# Residue replacements in an antibody Fv directed at a bacterial acylphosphatase

Target, bacterial acylphosphatase: MQVFYSGRVQGVGFRYTVRATATGYEVAGTVANLADGRVQLIVEGAPEELESFRQAIRDSGLAHFIEHEEVTRSDARNDFRGFEIVR

Starting Fv: VH: QVQLQESGPGLVKPSETLSLTCTVSGSSLSKYLWHWVRQPPGKGLEGLGVIKRLGATNYNSALMSRVTISKDNSKSQVSLKMSSLTAADTAVYYCARVDPILGMDVWGQGTTVTVSS VL: DIQMTQSPSSLSASLGDRVTISCSASQGIYNNLNWYQQKPDGTVKLLIYYASKLYSGVPSRFSGSGSGTDYTLTISSLQPEDIATYYCQQWFDLPWTFGGGTKLEIK

Here is the predicted structure of the unmutated complex.
Amino acid sequence: MQVFYSGRVQGVGFRYTVRATATGYEVAGTVANLADGRVQLIVEGAPEELESFRQAIRDSGLAHFIEHEEVTRSDARNDFRGFEIVR
Amino acid sequence: QVQLQESGPGLVKPSETLSLTCTVSGSSLSKYLWHWVRQPPGKGLEGLGVIKRLGATNYNSALMSRVTISKDNSKSQVSLKMSSLTAADTAVYYCARVDPILGMDVWGQGTTVTVSS
Amino acid sequence: DIQMTQSPSSLSASLGDRVTISCSASQGIYNNLNWYQQKPDGTVKLLIYYASKLYSGVPSRFSGSGSGTDYTLTISSLQPEDIATYYCQQWFDLPWTFGGGTKLEIK
């Protein structure tokens, strides 16, 4: 699953709170700031775990920073071993 | 109404294995994470470990070789096992439900475990 | 592991006083901090989540603040039922860890 977050999502601790949220879910992947001001989330796991993780991000203290969320789903490639911030 | 009830032996001998059960009513096990926390007499709260929704676990770094947390969704039970007990393991043991947004939003009443020869 | 240091370890105050309790993390935790209340009978309740958000049903005299490594729980006007031990807890990284606690008594 890939998600692009738009809004006031950089410089507010967004990526760090996403990483903290991920510790409560059985997911692996990355979160990164993009040069265009968006945040990119790439995450793999069971479909229900991924949806619950995405919902937790929206229900967190970050909700008011998010103006738009663009979601793309694909098959897992097992490219990740944990969850990390990569810029 | 969500209720968590810890149960197990009150007195255990050194070197034995502690087995505790948290029985959950009014809540699904599979929607939440479950945390075991203990409190030695006159001391603070110490997290023992968490079991995640799909069964993955994370344990207190100092205790990870001795602690196992499991759950049985069909019995609505979360279990703690701790091997090689010493007097330092004497404590009140709590289970807690972990909401992914709120944290430990529901706690059991705790059960006292005394480790004595 | 992230270490949480609470101060003071105990506190005595009068009814109606403003009470503050401090919690310091060994690294930045980005507001991933909760406050819990443990009553004398051992009952534990969530008060504050995400550093400053009031849990449902918690009286408005309780508030949380802070950022980075330094966080504060405030009781604006101490009531008799606030006799308890208060714990901070970080949930930024596993294992989740508690502060040492602050025992609050009324003079």

The site comprises helical target residues from Tyr16 to Gly24 and from Glu48 to Asp59, with nearby loop residues such as Tyr25, Glu26 and Gly61. Initially, CDR-H2 meets the acidic Glu26 and Glu49, CDR-H3 lies against Tyr25, Ala56 and Asp59, and VL covers the Tyr16 helix and Gly61.

Binder residues carry a VH or VL prefix, unprefixed residues belong to the target, and numbering is sequential along each chain. All structures and binding effects are computed, and none comes from experiment.

## VL Asn32 to Ile, VL Phe92 to Ile and VL Leu94 to His

This mutant ranks worse than the starting design, which remains the running best. VL Ile32 sits closer against Ala20, but VL Ile92 gives up the ring's packing with Tyr16 and Ala20, and VL His94 only grazes Thr23. Hydrogen bonds from VH Lys52 to Thr23 and VL Tyr50 to Thr17 also disappear. The losses probably outweigh the local gain.

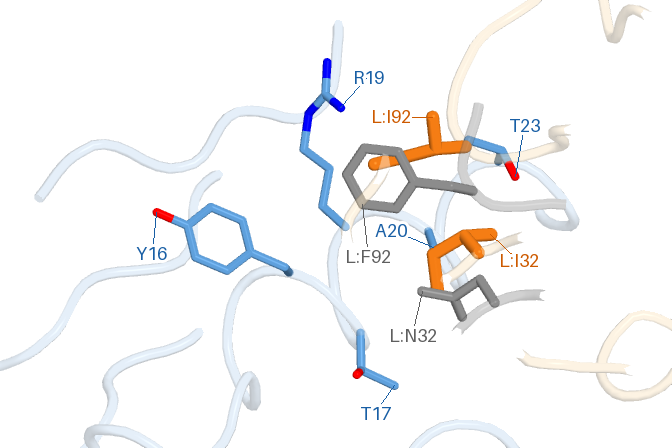
VL Phe92 to Ile and VL Asn32 to Ile near Tyr16, Thr17 and Ala20, with old side chains gray, new ones orange and target residues blue. Dashes in these pictures mark polar contacts in a single prediction; some don't hold up in repeat predictions, and the text doesn't count them.

## VH Pro100 to Glu, VL Tyr30 to Asn and VL Phe92 to Tyr

Computed binding goes down sharply, and no reliable pose emerges. The original residues rest against Tyr25, Tyr16 and Ala20. Each replacement adds polarity, which may suit these surfaces poorly, although the new contacts are unknown.

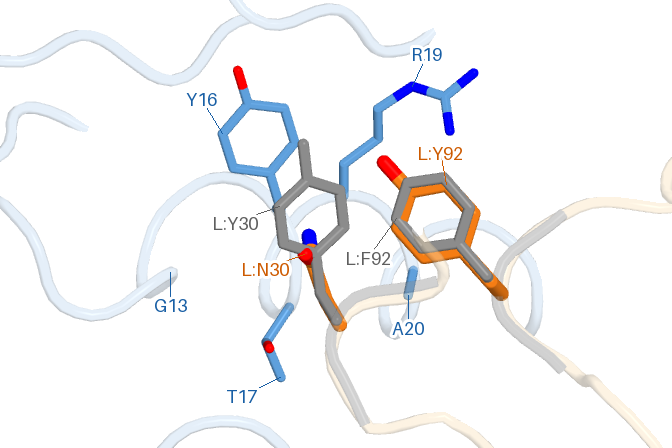
VL Phe92 to Tyr and VL Tyr30 to Asn, superimposed on the earlier pose near Tyr16 and Ala20.

## VH Arg53 to His, VH Leu54 to Ser and VH Ile101 to Asp

The mutant ranks far worse and cannot be placed with confidence. In the running best, VH Arg53 forms a salt bridge with Glu49, VH Leu54 lies against Glu26 and Glu49, and VH Ile101 meets Ala56 and Asp59. Removing a positive charge and adding a negative one plausibly works against this acidic surface.

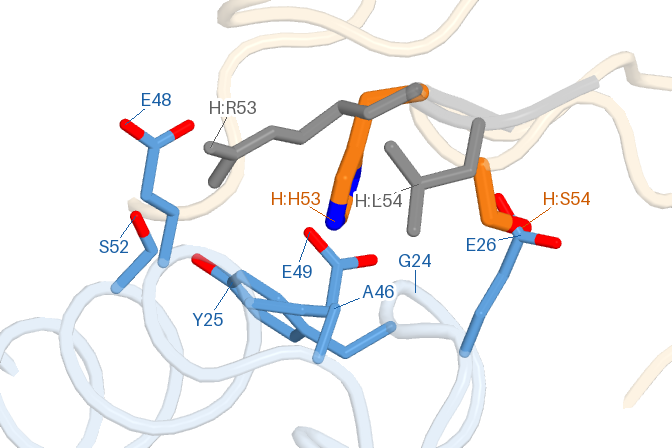
VH Arg53 to His and VH Leu54 to Ser, superimposed on the earlier pose near Glu26, Glu49 and Ser52.

## VH Pro100 to Phe and VL Trp91 to Tyr

Computed binding goes up, and this mutant becomes the running best. Where VH Pro100 leans on Tyr25, VH Phe100 hydrogen-bonds to it through the backbone and reaches Ala56. VL Tyr91 largely loses the tryptophan's contact with Ala20, but VH Leu102 now meets Thr21 and Gly24, and VL Asn32 hydrogen-bonds to Thr17. Releasing the proline's backbone constraint may let CDR-H3 settle more closely, though neither replacement is tested alone.

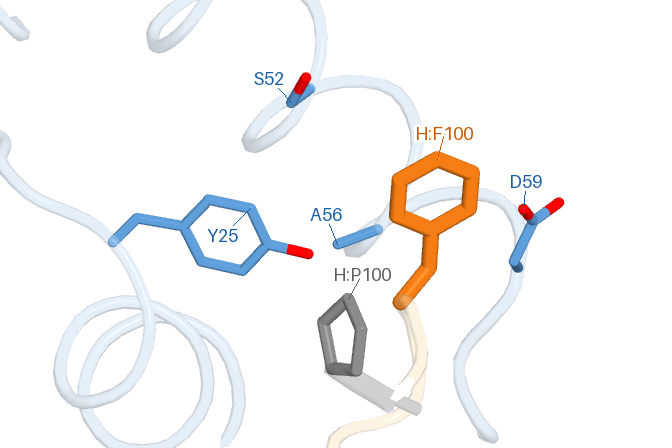
VH Pro100 to Phe beside Tyr25, Ala56 and Asp59.

## VH Leu33 to His, VH Arg53 to Lys and VL Tyr49 to Lys

This combination ranks worse than the running best. VH His33 keeps the packing against Gly24 and adds a hydrogen bond to its backbone, while VH Lys53 preserves the Glu49 salt bridge and bonds to Ser52. In the framework, VL Lys49 loses marginal contact with Asp59 and Gly61. Despite new packing elsewhere, VL Asn32 releases Thr17 and VL Lys53 leaves Gly61. These mixed changes offer no clear cause.

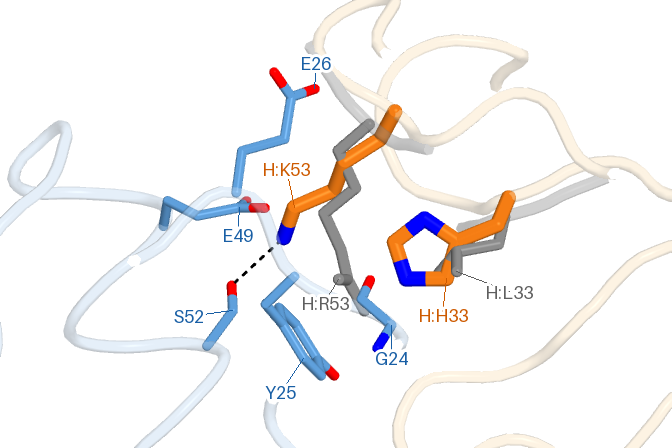
VH Arg53 to Lys and VH Leu33 to His with Gly24, Glu49 and Ser52.

## VH Ala56 to Lys and VH Asp99 to Asn

The mutant ranks better, and both replacements are carried forward. VH Lys56 keeps the alanine's backbone hydrogen bond and packing with Glu26, and VH position 99 has no stable target contact before or after. VL Phe92 regains Ala20, while VL Asn32 loses packing with Thr17. Both replacements make the Fv more positive, so longer-range attraction to the acidic site is a possible explanation.

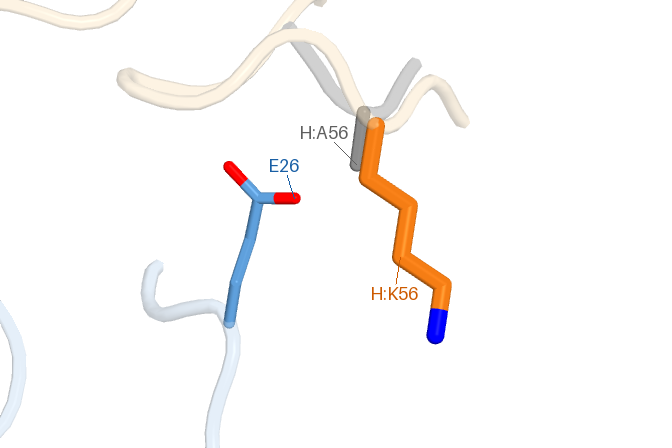
VH Ala56 to Lys beside Glu26.

## VH Arg53 to Tyr, VH Leu54 to Arg and VH Ile101 to Asn

Computed binding falls steeply. VH Tyr53 lies against Glu48 and Glu49 without the arginine's salt bridge or its bond to Ser52. VH Arg54 takes over the pairing with Glu49, and VH Asn101 bonds to the Ala56 backbone. VH Phe100 gains packing with Thr21 and Gly24 as VH Leu102 loses it, and VL Trp96 loses a hydrogen bond to Thr23. The relocated salt bridge apparently cannot compensate for this rearrangement.

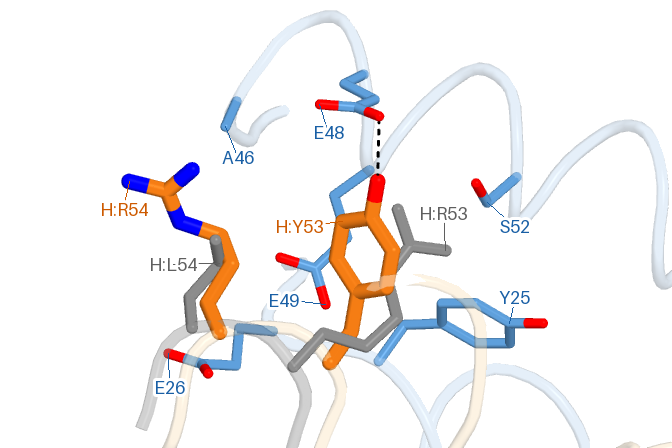
VH Arg53 to Tyr and VH Leu54 to Arg near Glu26, Glu48 and Glu49.

## VH Ile101 to His, VL Tyr30 to Leu and VL Asp93 to His

Against the running best, this mutant ranks far worse. VH His101 stays on Asp59 and adds a bond to its backbone, and VL Leu30 still meets Tyr16. The clearest loss is the salt bridge from VL Asp93 to Arg19, which histidine cannot reproduce and which may account for much of the decline.

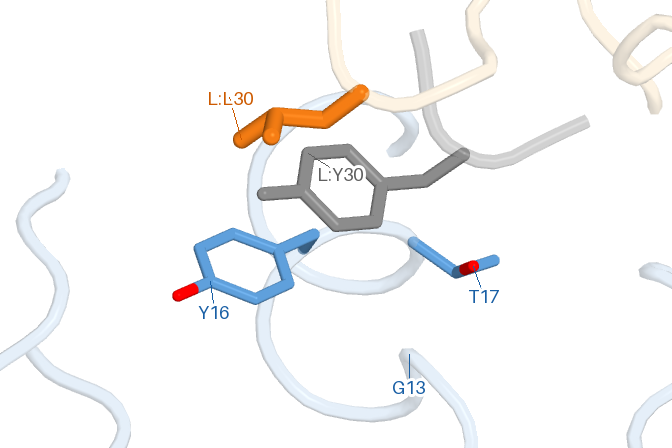
VL Tyr30 to Leu beside Gly13, Tyr16 and Thr17.

## VH Arg53 to Ile and VL Phe92 to Ile

Computed binding goes down by a wide margin. VH Ile53 trades the polar bonds with Glu49 and Ser52 for packing against Tyr25, and VL Ile92 keeps Ala20 but loses Tyr16. VL Trp96 also releases Thr23 and Gly24. Isoleucine seems to lack the charge for one position and the reach for the other.

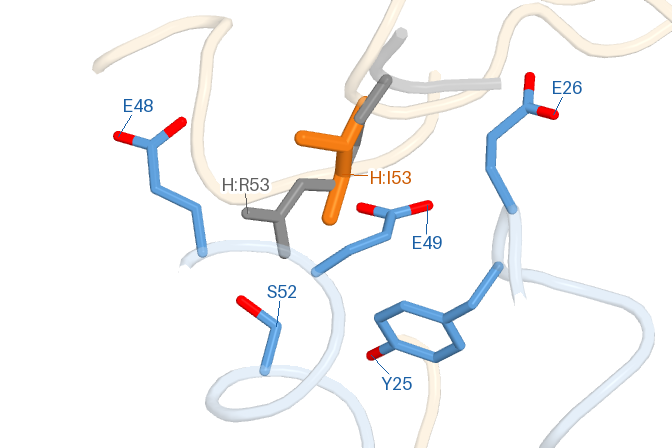
VH Arg53 to Ile with Tyr25, Glu49 and Ser52.

## VL Tyr91 to Ala, VL Phe92 to Leu and VL Asp93 to Glu

This CDR-L3 mutant ranks worse. VL position 91 stays at the margin of contact, whereas VL Leu92 only brushes Tyr16 and Ala20, which the phenylalanine covers. VL Glu93 keeps its charge yet loses the Arg19 salt bridge, suggesting that side-chain length matters too. The contacts of VL Trp96 with Thr23 and Gly24 are also lost.

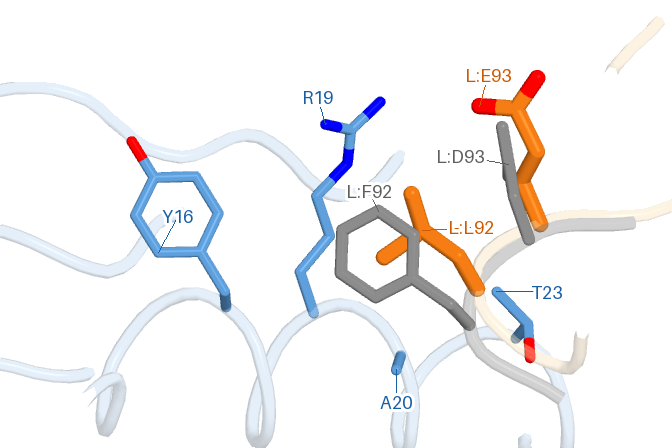
VL Phe92 to Leu and VL Asp93 to Glu near Tyr16, Arg19 and Ala20.

## VH Leu54 to Asn, VL Tyr50 to Leu and VL Phe92 to Leu

The result is a large drop in computed binding, with no dependable pose. In the running best, VH Leu54 contacts Glu26 and Glu49, VL Tyr50 bonds to Thr17 and covers Gly61, and VL Phe92 meets Tyr16 and Ala20. Removing the rings and the tyrosine hydroxyl may loosen the hold of VL on this helix.

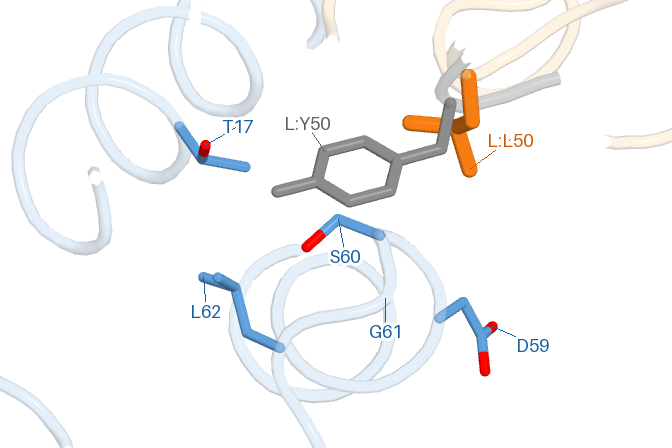
VL Tyr50 to Leu near Thr17 and Gly61.

## VH Lys52 to Met, VH Phe100 to Glu and VL Leu94 to His

This mutant ranks far worse and adopts a different pose. VH Met52, lacking the lysine's amino group, loses the hydrogen bond to the Thr23 backbone and lies against Gly24 and Tyr25. VH Glu100 exchanges the backbone bond with Tyr25 for packing with Thr21, Thr23 and Gly24, and VL His94 leaves Thr23. Repulsion between the new glutamate and the acidic site could contribute to the shift.

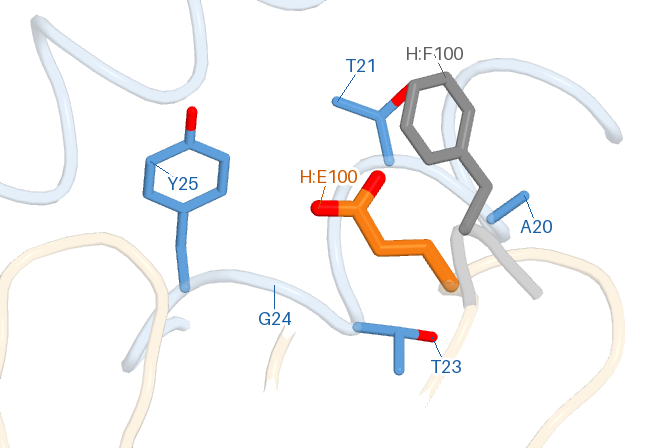
VH Phe100 to Glu near Thr21, Gly24 and Tyr25, with the earlier binder superimposed on the new pose.

## VH Lys52 to Gln, VL Asn32 to Gln and VL Trp96 to His

Computed binding goes down greatly, and the placement of the Fv is uncertain. Before replacement, VH Lys52 and VL Trp96 both hydrogen-bond to Thr23, and VL Asn32 rests on Ala20. The new side chains can also donate hydrogen bonds, but their different lengths may not fit.

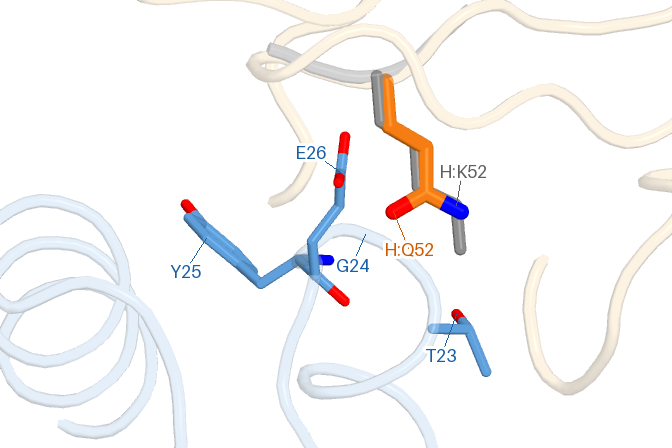
VH Lys52 to Gln beside Thr23, Gly24 and Glu26.

## VH Leu102 to Val, VL Tyr30 to Arg and VL Tyr49 to Gln

Together these replacements rank far worse. The shorter VH Val102 no longer reaches Thr21 and Gly24, and VL Gln49 loses a faint contact with Asp59, although VL Arg30 stays against Tyr16. VL Phe92 leaves Ala20, and VL Trp96 leaves Thr23 and Gly24. Poorer coverage of this helix is a likely cause.

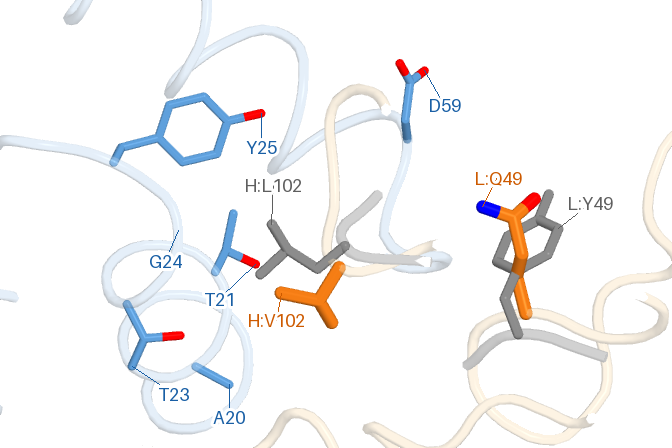
VH Leu102 to Val and VL Tyr49 to Gln with Thr21, Gly24 and Asp59.

## VH Lys56 to Tyr, VH Phe100 to Asn and VL Tyr30 to Arg

Computed binding drops far below that of the running best. VH Tyr56 loses the backbone bond and most contact with Glu26, VH Asn100 loses the bond to Tyr25, and VL Arg30 has no lasting contact with Tyr16. Even backbone hydrogen bonds appear to depend on how side chains seat each loop.

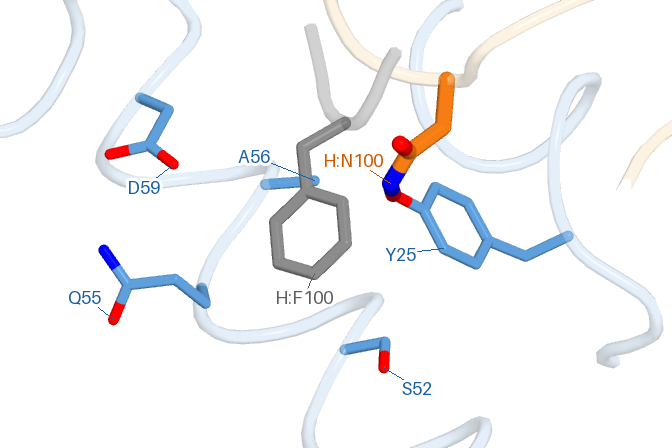
VH Phe100 to Asn near Tyr25, Gln55 and Ala56.

## VL Tyr91 to Phe, VL Asp93 to Thr and VL Leu94 to Ile

The mutant ranks far worse. VL Phe91 remains peripheral and VL Ile94 keeps the packing with Thr23, but neutral VL Thr93 loses the Arg19 salt bridge. VH Leu102 also leaves Thr21 and Gly24, and VL Trp96 loses its bond to Thr23. The decline fits a role for the aspartate without isolating it.

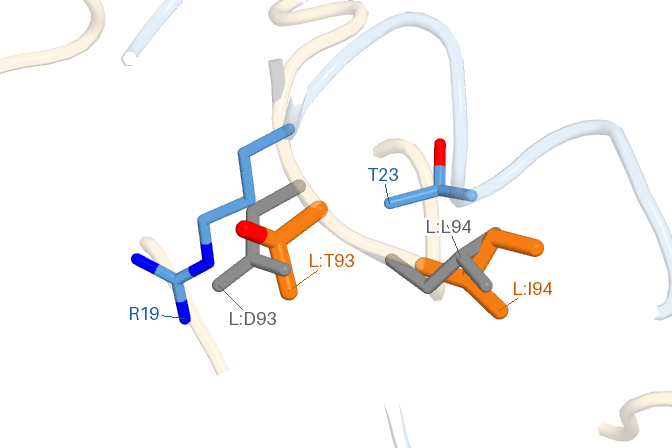
VL Asp93 to Thr and VL Leu94 to Ile beside Arg19 and Thr23.

## VH Leu29 to Ile, VH Gly103 to Leu and VL Tyr91 to Ala

Computed binding goes up, making this mutant the running best. Neither VH position has stable target contact before or after, and VL Ala91, like the tyrosine, only skims Ala20. VH Ile101 gains packing with Ala56, while VL Asn32 leaves Ala20 and the hydrogen bonds from VL Tyr50 to Thr17 and VL Trp96 to Thr23 disappear. The contacts do not explain the gain, which might reflect repacking within the Fv.

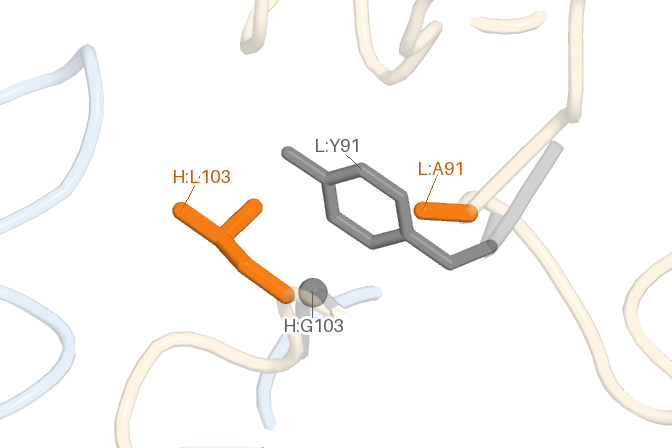
VL Tyr91 to Ala and VH Gly103 to Leu, with no target residue near enough to be drawn.

## The final design and what the target favors

Best design overall: VH: QVQLQESGPGLVKPSETLSLTCTVSGSSISKYLWHWVRQPPGKGLEGLGVIKRLGKTNYNSALMSRVTISKDNSKSQVSLKMSSLTAADTAVYYCARVNFILLMDVWGQGTTVTVSS VL: DIQMTQSPSSLSASLGDRVTISCSASQGIYNNLNWYQQKPDGTVKLLIYYASKLYSGVPSRFSGSGSGTDYTLTISSLQPEDIATYYCQQAFDLPWTFGGGTKLEIK

This design ranks far better than the start and has a confidently predicted interface. It carries VH Leu29 to Ile, VH Ala56 to Lys, VH Asp99 to Asn, VH Pro100 to Phe, VH Gly103 to Leu and VL Trp91 to Ala.

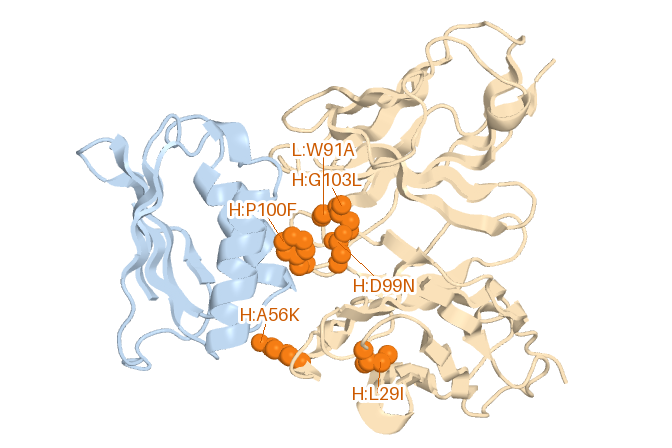
The final complex, with the target pale blue, the binder pale orange and side chains that differ from the start as orange spheres.

Because every mutant combines replacements, preferences at single positions are inferences. Opposite Glu26 and Glu49, the predictions favor a positive CDR-H2: VH Lys52 bonding to the Thr23 backbone, VH Arg53 pairing with Glu49, and VH Lys56 against Glu26, which the backbones of VH Leu54 and VH Gly55 also hold. In CDR-H3 they favor large hydrophobic side chains, with VH Phe100 and VH Ile101 over Ala56 and Asp59, and VH Leu102 reaching Thr21 and Gly24.

Along the Tyr16 helix, the predictions favor the aromatic VL Tyr30, VL Tyr50 and VL Phe92, the short acidic VL Asp93 opposite Arg19, and the aliphatic VL Leu94 against Thr23. VL position 91 can be small. They disfavor combinations that put acidic or polar residues at VH positions 100 and 101, remove the charge of VH Lys52 or VH Arg53, shrink VH Leu102 or VL Phe92, or break the salt bridge to Arg19.